# Mutating an antibody Fv against a TrmO family protein

The target is a TrmO family methyltransferase domain-containing protein from Gammaproteobacteria.

Target sequence: MQKLIDTNLTFIGKIHTPYESVDDCPCNIQQEGPLCKLSVEPQYQGELRGLKAGSAILILYWLGKPIDGVGYVALTDENEPGTFAMRTPFRPNPIGVAVVAIEKMEDNLVYVKGLDCLNGTELLDIKPAILHEYDASIQRNASLEGCDCDKPEVSCR

Starting Fv, with heavy (HC) and light (LC) chains each numbered sequentially: VH: QVQLVQSGGGVVQPRRSLRLSCAASGFTFSGSIMHWVRQAPGKGLEWVAVIYQDGSNTYYADSVKGRFTVSRDNSKNTLYLQMNSLRAEDTSVYYCARLSFLLASGGGFTVVLKTWGQGTLVTVSS VL: QPVLTQPPSASGSPGQRVTISCSGSSSIFGKKYINWYQQLPGTAPKLLIYSNNLRPSGVPDRFSGSKSGTSASLAISGLQSEDEAVYYCAATGRSDLRTTVFGGGTKLTVL

A model of the two together, with the target as the first chain:
């Protein structure tokens, strides 16, 4: 009897960007980049309550195998960062992540700026962004010792 | 220590065959994309072939397509280049190289050939 | 047909700054990173610069790269006799798992 593991993902929508090929994608999230659109499936539209223009959100999306169908590529040089220290699509679970501000909302559509993925990328999830998890000062220090990650985002103002 | 050690070169007559080997150590070979690059005497670098990690996808330069076959044995951590119907213009030092993913500015990535074997001379002459 | 163009040679005296150019079409430079390889006599190429201007671990900071428009440059400051080598530019994009396009190489002579 094989062990049953429920690993089914449910995509909640699609991401629309101006990029039709990987070579057209920017290398990173662009704060003042082009307007992009999260199209949430109508059955999940009600779950957008509480989000508004100006809200910071963390989005998760499924990159698939966008470059020649190549999946996971193992670390090949011990003197270089491993896959988990990079945001490459060549990882066991090709989940993309971005933190963006909402520019506007229309029904099931959430508008953001500067995404770096292909047009039609599958959207996995939307979460509120928590300042302590991604503050640029945290990244610059290369340490989380100066950040209280146990406190609510409101207390970090 | 990441290392690629090559063998199998030599002098051969035109229209004969030769197989080059490239033995890998110090990294996960079975997860790596591997390349062959050659350099004719006194000339620049010329890309020859690539093989993806499971061996199922291979691509070749037009100059060698149909005559050369890249392959790998992941159980032996070894990359191969089978060279058939050799011509004088195939005379070169042949390098195996591993594709590396490096962090680029702004959190992106780039791909480069970072680890190279020492090179194997193949001379095709009558 | 060459896709990346380099001067065939360059020279400098010890302690000087030398630059080596690499040029190509706008389609290459608009979409690809420029890497630089150093090939010392009798050895395999060594990655010197990647992603236009980044240095791998172990490469001294007197080597620098830049890219502007349809041109890229490798600069070597504080030139040393051991810098005598052939230098190749190469272009790669994130989708270029299959091939690397090399420039023709520039032979640097230290006088």
């Amino acid at each position: 009897m094989q062990k049953l593991i429920d690993t089914n993902l449910t995509f909640i929508g699609k991401i629309h960007t101006p990029y039709e090929s990987v070579d057209d994608c920017p290398c990173n999230i662009q704060q003042e980049g082009p307007l992009c659109k999260l199209s949430v499936e109508p059955q999940y539209q009600g779950e957008l309550r509480g989000l508004k223009a100006g809200s910071a959100i963390l989005i998760l999306y499924w990159l698939g195998k966008p470059i020649d169908g190549v999946g996971y590529v193992a670390l090949t040089d011990e003197n270089e960062p491993g896959t988990f220290a990079m945001r490459t699509p060549f990882r066991p679970n090709p989940i993309g992540v971005a933190v963006v501000a909402i520019e506007k909302m229309e029904d099931n559509l959430v508008y953001v700026k500067g995404l770096d993925c292909l047009n039609g990328t599958e959207l996995l999830d939307i979460k509120p962004a928590i300042l302590h998890e991604y503050d640029a000062s945290i990244q610059r220090n290369a340490s989380l010792e100066g950040c209280d990650c146990d406190k609510p985002e409101v207390s970090c103002r | 220590q990441v290392q690629l050690v090559q063998s199998g070169g030599g002098v051969v007559q035109p229209r004969r065959s030769l197989r080059l080997s490239c033995a890998a150590s110090g990294f996960t070979f079975s997860g790596s994309i591997m390349h062959w690059v050659r350099q004719a005497p006194g000339k620049g670098l010329e890309w020859v072939a690539v093989i993806y990690q499971d061996g199922s996808n291979t691509y070749y330069a037009d100059s060698v397509k149909g005559r050369f076959t890249v392959s790998r044995d992941n159980s032996k951590n070894t990359l191969y280049l089978q060279m058939n119907s050799l011509r004088a213009e195939d005379t070169s030092v042949y390098y195996c190289a591993r594709l590396s993913f490096l962090l680029a500015s702004g959190g992106g990535f780039t791909v480069v050939l970072k680890t190279w074997g020492q090179g194997t001379l193949v001379t095709v002459s009558s | 047909q060459p896709v990346l163009t380099q001067p065939p040679s360059a020279s400098g005296s010890p302690g000087q700054r030398v630059t080596i150019s690499c040029s190509g079409s706008s389609s290459i430079f608009g979409k690809k990173y420029i890497n630089w390889y150093q090939q010392l006599p009798g050895t395999a190429p060594k990655l010197l610069i990647y992603s236009n201007n980044l240095r791998p671990s172990g490469v001294p900071d007197r080597f620098s790269g830049s890219k502007s428009g349809t041109s890229a440059s490798l600069a070597i400051s504080g030139l040393q006799s051991e810098d005598e080598a052939v230098y190749y530019c190469a272009a790669t994009g994130r989708s270029d798992l299959r091939t690397t396009v090399f420039g023709g190489g520039t032979k640097l002579t230290v006088l």

Every structure and outcome below comes from computation, and none has been measured in an experiment.

## 1. HC T28S/L99D

In the model, HC T28S/L99D renders the binder far less sticky than its parent, the starting design. HC T28, in CDR-H1, originally rests against target A74, while HC L99, in CDR-H3, has no stable target contact. The variant cannot be placed reliably. Losing a methyl group may loosen packing, or the new charge may disturb CDR-H3, but the effects cannot be separated. Neither mutation is kept.

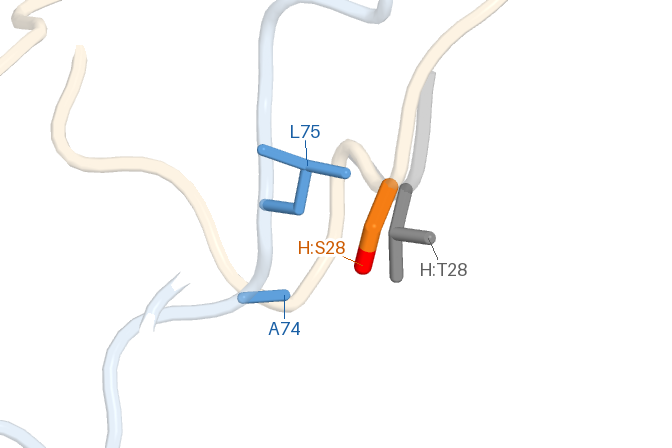
HC T28S near target A74 and L75, with the old side chain gray, the new one orange and target residues blue. The close-ups each come from a single predicted structure, whose polar contacts are dashed; a bond that most other predictions lack is treated as absent in the text.

## 2. HC F101G / LC R94Y

The HC F101G / LC R94Y change is predicted to be about neutral for binding. Glycine gives up the ring's packing against target V73 and F90 but forms a backbone hydrogen bond with target L75. In CDR-L3, tyrosine loses arginine's hydrogen bonding to the backbone of target C25 and P26. The binder shifts, bringing HC I33 against target L75 and HC R98 into a salt bridge with target E78, which may offset the losses. The parent stays.

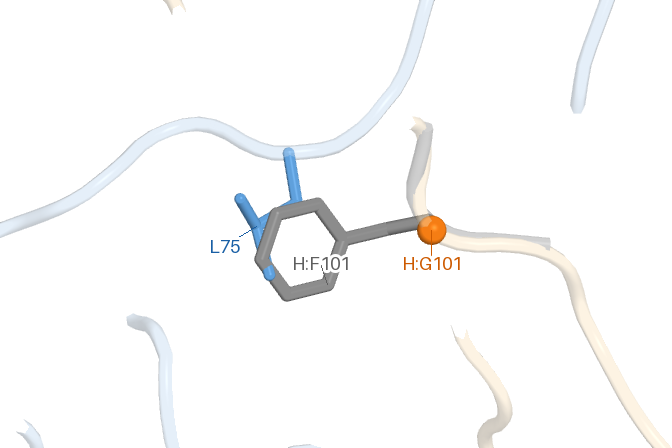
HC F101G beside target L75.

## 3. HC F109L / LC R94F

Computationally, the binder carrying HC F109L / LC R94F binds less favorably than the parent. HC F109, in CDR-H3, normally lies against target T88, P89 and F90. Leucine lacks its broad aromatic face, and phenylalanine at LC 94 cannot donate arginine's hydrogen bonds. Either loss could matter, but the variant's placement is too uncertain to tell, and it is dropped.

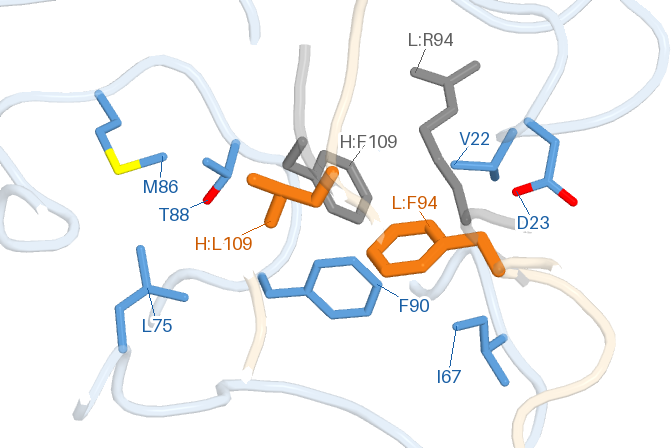
LC R94F and HC F109L with target V22, D23, I67, M86, T88 and F90.

## 4. HC F109L / LC L97G

HC F109L / LC L97G makes the modelled binder far less sticky, and is discarded. In the parent, LC L97 in CDR-L3 meets target I67, V70 and F90, sharing that last residue with HC F109. No dependable pose emerges for the variant. Shrinking both side chains plausibly leaves this hydrophobic patch poorly covered.

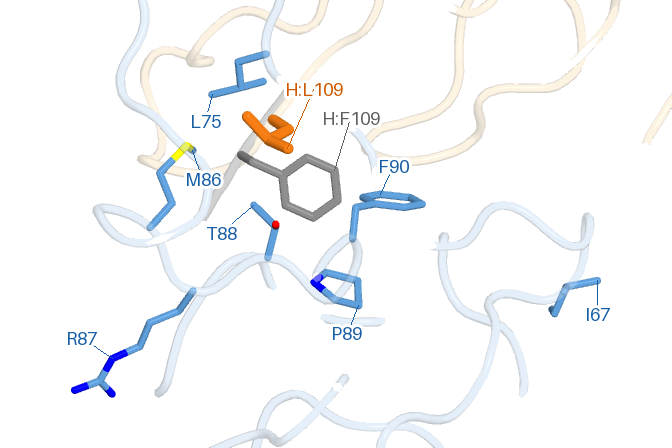
HC F109L among target M86, R87, T88, P89 and F90.

## 5. HC R98S/L103P

The HC R98S/L103P change is predicted to help binding greatly, and this variant becomes the parent. At the base of CDR-H3, serine gives up the salt bridge to target D77 but still hydrogen-bonds to target T76 and now nestles against it. Proline keeps leucine's contact with target M86 and adds target P81; its ring may also stiffen the loop in a useful shape. Elsewhere, HC I33 reaches target V73, and LC K31 loses its salt bridge to target D24. Neither mutation can be credited alone here.

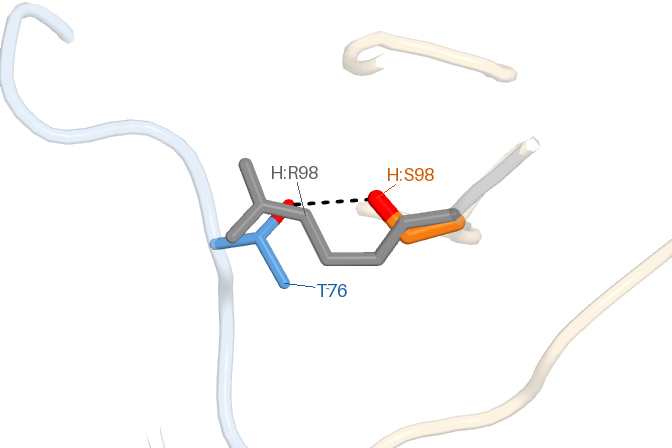
HC R98S beside target T76.

## 6. HC S105K / LC R94D

By calculation, the binder carrying HC S105K / LC R94D binds less well than the new parent, which is retained. Lysine gives a previously unengaged CDR-H3 position contacts with target L144 and E145. Aspartate, however, loses the hydrogen bonding to target C25 and P26 and only grazes target C27 and F90. The pose moves, separating HC Y52 from target D68. These losses seem to outweigh the added reach.

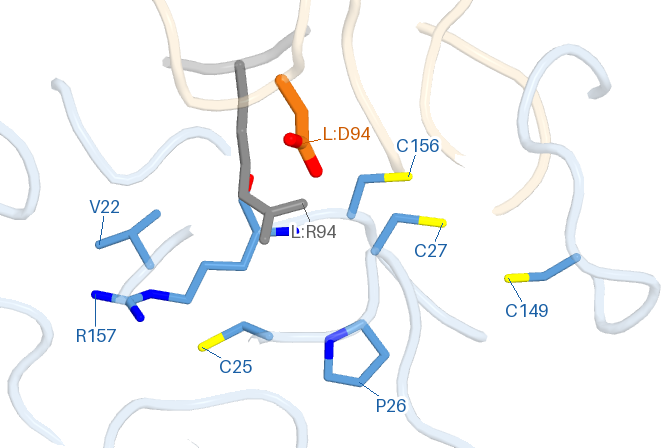
LC R94D near target V22, C25, P26 and C27.

## 7. LC Y50S/L97V

In the prediction, LC Y50S/L97V leaves the binder less sticky, so it is set aside. Framework position LC 50 has no consistent target contact before or after. Valine at LC 97 still meets target I67 and F90 but no longer reaches target V70. This suggests that length matters as well as hydrophobicity, although an indirect framework effect remains possible.

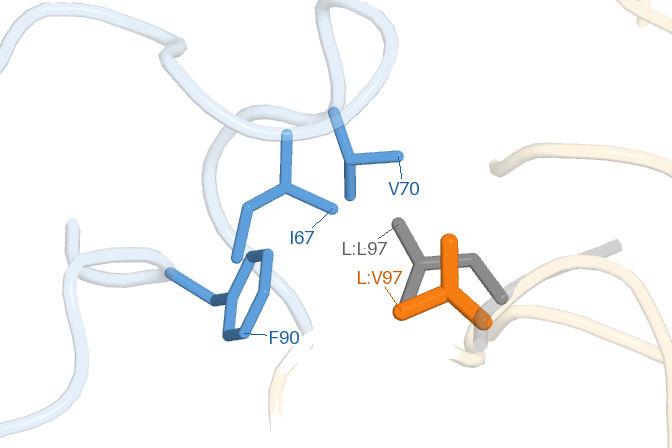
LC L97V with target I67, V70 and F90.

## 8. LC K31Y/Y50R

The LC K31Y/Y50R change is expected to hurt binding badly, and is not kept. Locally it looks attractive: in CDR-L1, tyrosine turns a glancing contact into packing against target D23 and D24 and a hydrogen bond to the latter's backbone, while arginine pairs with target E80. Yet HC I33 loses target V73, and HC S98 loses target T76. The light chain's gains may come at the heavy chain's expense, though the contacts do not fully explain so large a drop.

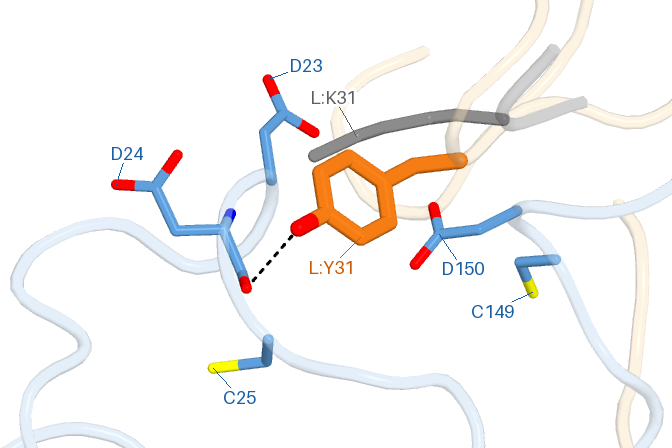
LC K31Y near target D23, D24, C25 and D150.

## 9. HC K114N / LC R98F

Computationally, the binder carrying HC K114N / LC R98F binds far less favorably, and the parent stands. In CDR-H3, asparagine reduces a salt bridge with target D77 to a hydrogen bond. In CDR-L3, phenylalanine trades the salt bridge with target D68 for packing against target I67, V70 and F90. HC Y52 also lets go of target D68. Extra hydrophobic contact apparently cannot replace charge pairing on this acidic surface.

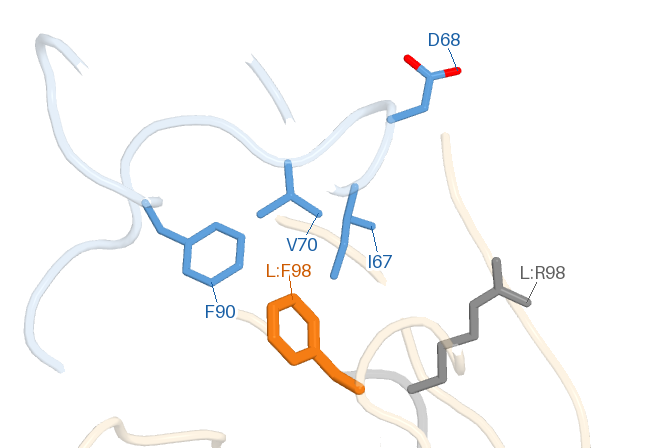
LC R98F among target I67, D68, V70 and F90.

## 10. HC Q53L/K114N

As modelled, HC Q53L/K114N renders the binder much less sticky, and both mutations are left behind. The parent's HC Q53, in CDR-H2, hydrogen-bonds to the backbone of target Y72, which a leucine side chain cannot do. Asparagine again removes the charge facing target D77. With no trustworthy structure for the variant, blaming these polar losses is only an inference.

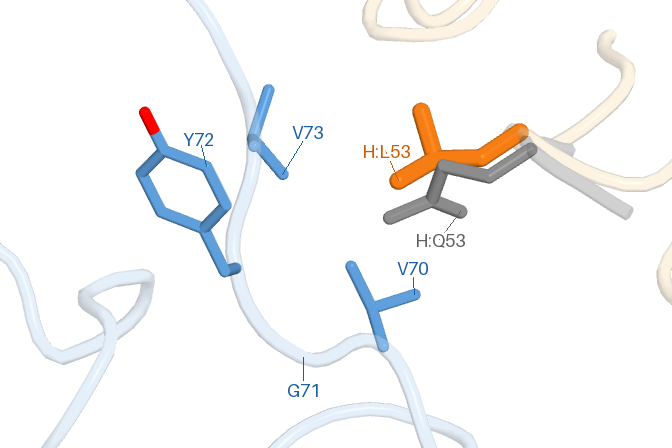
HC Q53L beside target V70, G71, Y72 and V73.

## 11. HC F109K/K114R

The HC F109K/K114R change sharply hurts predicted binding and is rejected. The variant has no reliable docking position. Arginine preserves the charge that pairs with target D77, whereas lysine puts a charge where an aromatic ring covered target T88, P89 and F90. That makes HC F109K the likelier cause, although arginine's bulk could contribute.

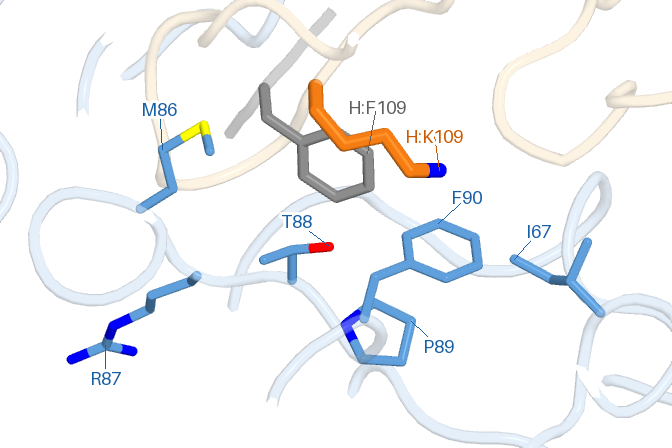
HC F109K with target M86, R87, T88, P89 and F90.

## 12. HC I33F/S98R

Computationally, the binder carrying HC I33F/S98R binds more favorably than the parent and replaces it. In CDR-H1, the larger phenylalanine spans target V70 as well as V73. The restored arginine exchanges serine's hold on target T76 for salt bridges with target D77 and E80. As the binder settles differently, HC T28 and HC G107 gain backbone hydrogen bonds with target T76 and R87 respectively, while HC G31 and HC Q53 lose their bonds to the target backbone. Both new side chains suit their surroundings, and either may drive the gain.

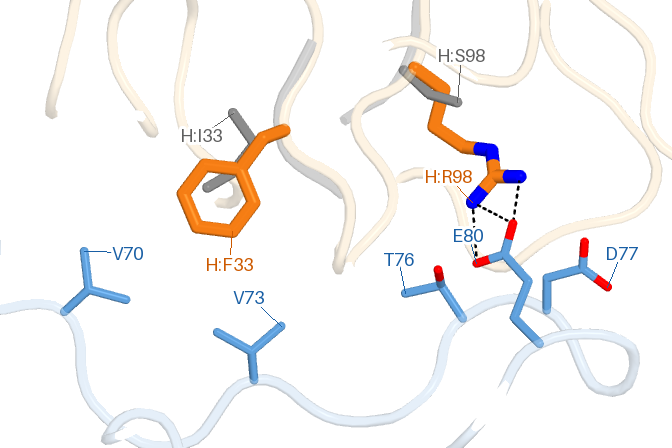
HC S98R and HC I33F with target V70, V73, T76, D77 and E80.

## 13. HC T28V/F101Y

In the model, HC T28V/F101Y makes the binder far less sticky than its new parent, and is dropped. Valine still touches target T76, but the backbone hydrogen bond there disappears. Tyrosine keeps phenylalanine's contacts with target V73, M86 and F90. Burying its hydroxyl among these nonpolar groups could be costly, but the modest contact changes leave the size of the loss unexplained.

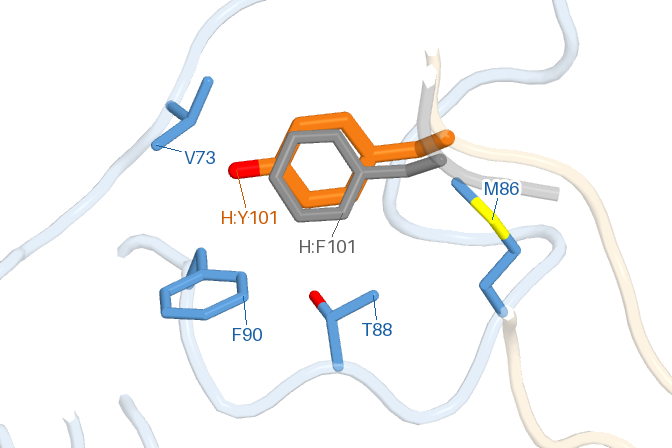
HC F101Y among target V73, M86, T88 and F90.

## 14. LC Y33S/R98V

The LC Y33S/R98V change is predicted to hurt binding severely, so the parent remains. In CDR-L1, serine cannot reach target C27 as tyrosine did. Valine merely brushes target D68, with no charge to pair with it. The pose shifts, and the parent's salt bridge between LC R94 and target D116 also breaks. Together, the shorter side chains probably loosen the light chain's grip.

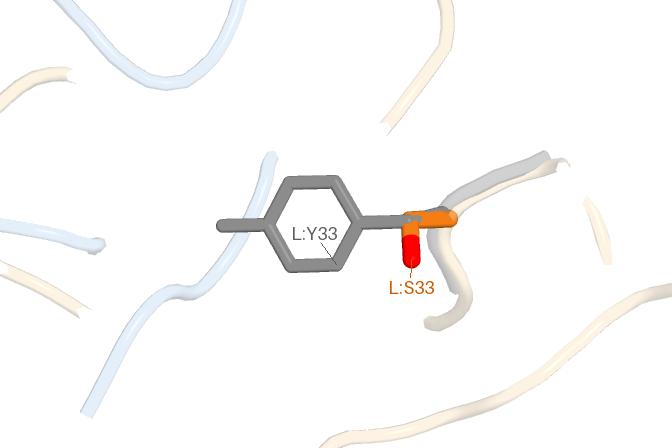
LC Y33S, with no target residue near enough to be drawn.

## 15. HC R98T/G108I

By calculation, the binder carrying HC R98T/G108I binds less favorably than the parent and is not carried forward. Isoleucine firms up a faint CDR-H3 contact with target N28, but threonine forfeits the salt bridges to target D77 and E80. Unlike the earlier serine, it finds no steady partner instead, which may explain the decline. Losing glycine's flexibility could also strain the loop.

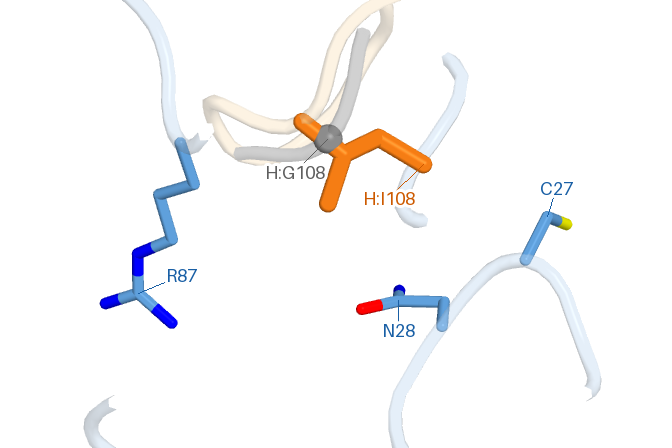
HC G108I near target C27, N28 and R87.

## 16. HC T28R / LC L97S

HC T28R / LC L97S leaves the modelled binder much less sticky, and is discarded. In a shifted pose, arginine keeps the backbone bond with target T76 and adds a hydrogen bond to target L75, though threonine's packing is gone. Serine loses target F90 and scarcely meets target I67. As in the other variants that shorten LC L97, lost hydrophobic coverage is a plausible cause.

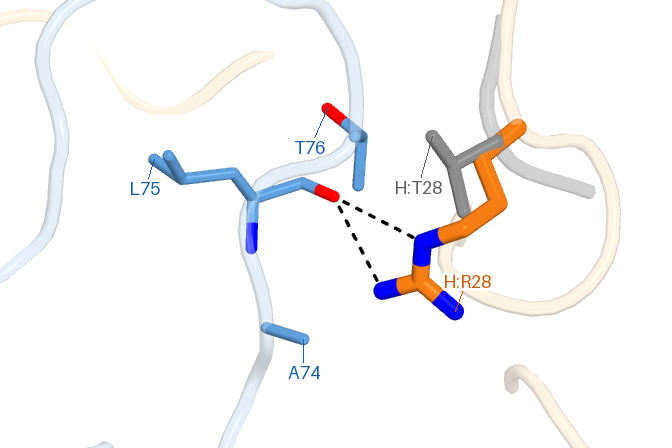
HC T28R beside target A74, L75 and T76.

## 17. LC G30E/S95G

The LC G30E/S95G change is roughly neutral for predicted binding, and the parent is kept. In CDR-L1, glutamate finds no partner where glycine skimmed target P26. In CDR-L3, glycine gives up serine's hydrogen bond to target D23 and most of its packing against target V22 and I67. These contacts appear to contribute little overall.

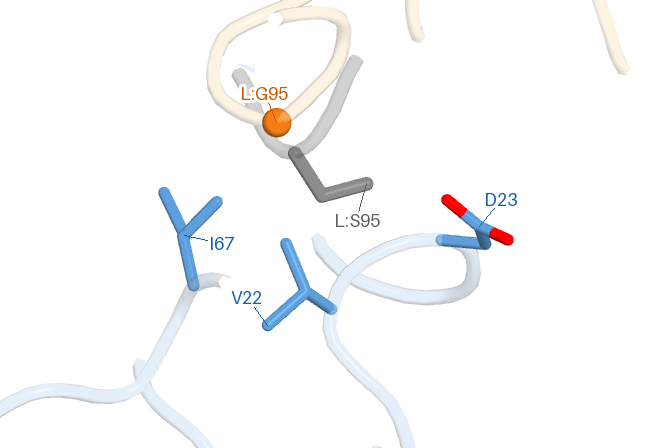
LC S95G with target V22, D23 and I67.

## The final design and what the target wants

The best design is variant 12: VH: QVQLVQSGGGVVQPRRSLRLSCAASGFTFSGSFMHWVRQAPGKGLEWVAVIYQDGSNTYYADSVKGRFTVSRDNSKNTLYLQMNSLRAEDTSVYYCARLSFLPASGGGFTVVLKTWGQGTLVTVSS VL: QPVLTQPPSASGSPGQRVTISCSGSSSIFGKKYINWYQQLPGTAPKLLIYSNNLRPSGVPDRFSGSKSGTSASLAISGLQSEDEAVYYCAATGRSDLRTTVFGGGTKLTVL

Because HC 98 returns to arginine, it differs from the start only by HC I33F/L103P. It is predicted to bind far better than the starting Fv, with moderate confidence in the modelled interface.

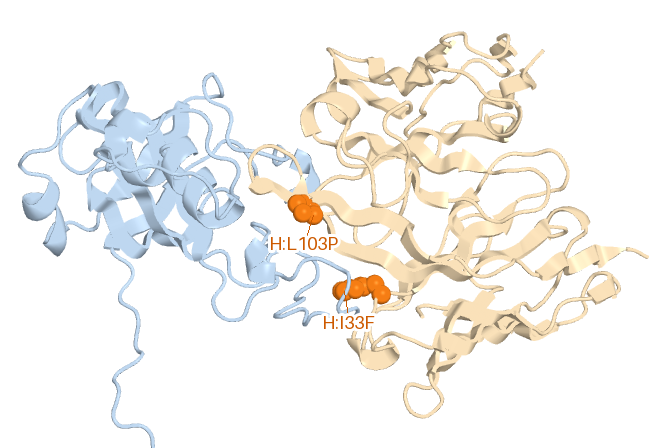
The final complex, with the target pale blue, the binder pale orange and the side chains of HC I33F/L103P as orange spheres.

The predictions favor substantial nonpolar side chains over the target's hydrophobic loop residues: HC F33 on target V70 and V73, HC F109 along target M86 to F90, and LC L97 on target I67 and F90. Proline at HC 103 suits target P81 and M86, and LC Y33 covers target C27. HC F101 joins this packing, although one variant tolerates its removal.

They also favor positive charges opposite the target's acids: HC R98 with target D77 and E80, HC K114 with target E80, and LC R98 with target D68, which HC Y52 also hydrogen-bonds. LC K31 and LC R94 pair with target D24 and D116 respectively, and backbone bonds from HC T28 and HC G107 add support.

Since the mutations come in pairs, lessons about single positions remain inferences. On that footing, the predictions disfavor shortening LC L97, replacing HC F109 or HC T28, and removing the charge at HC 114 or LC 98, even when new contacts appear in exchange.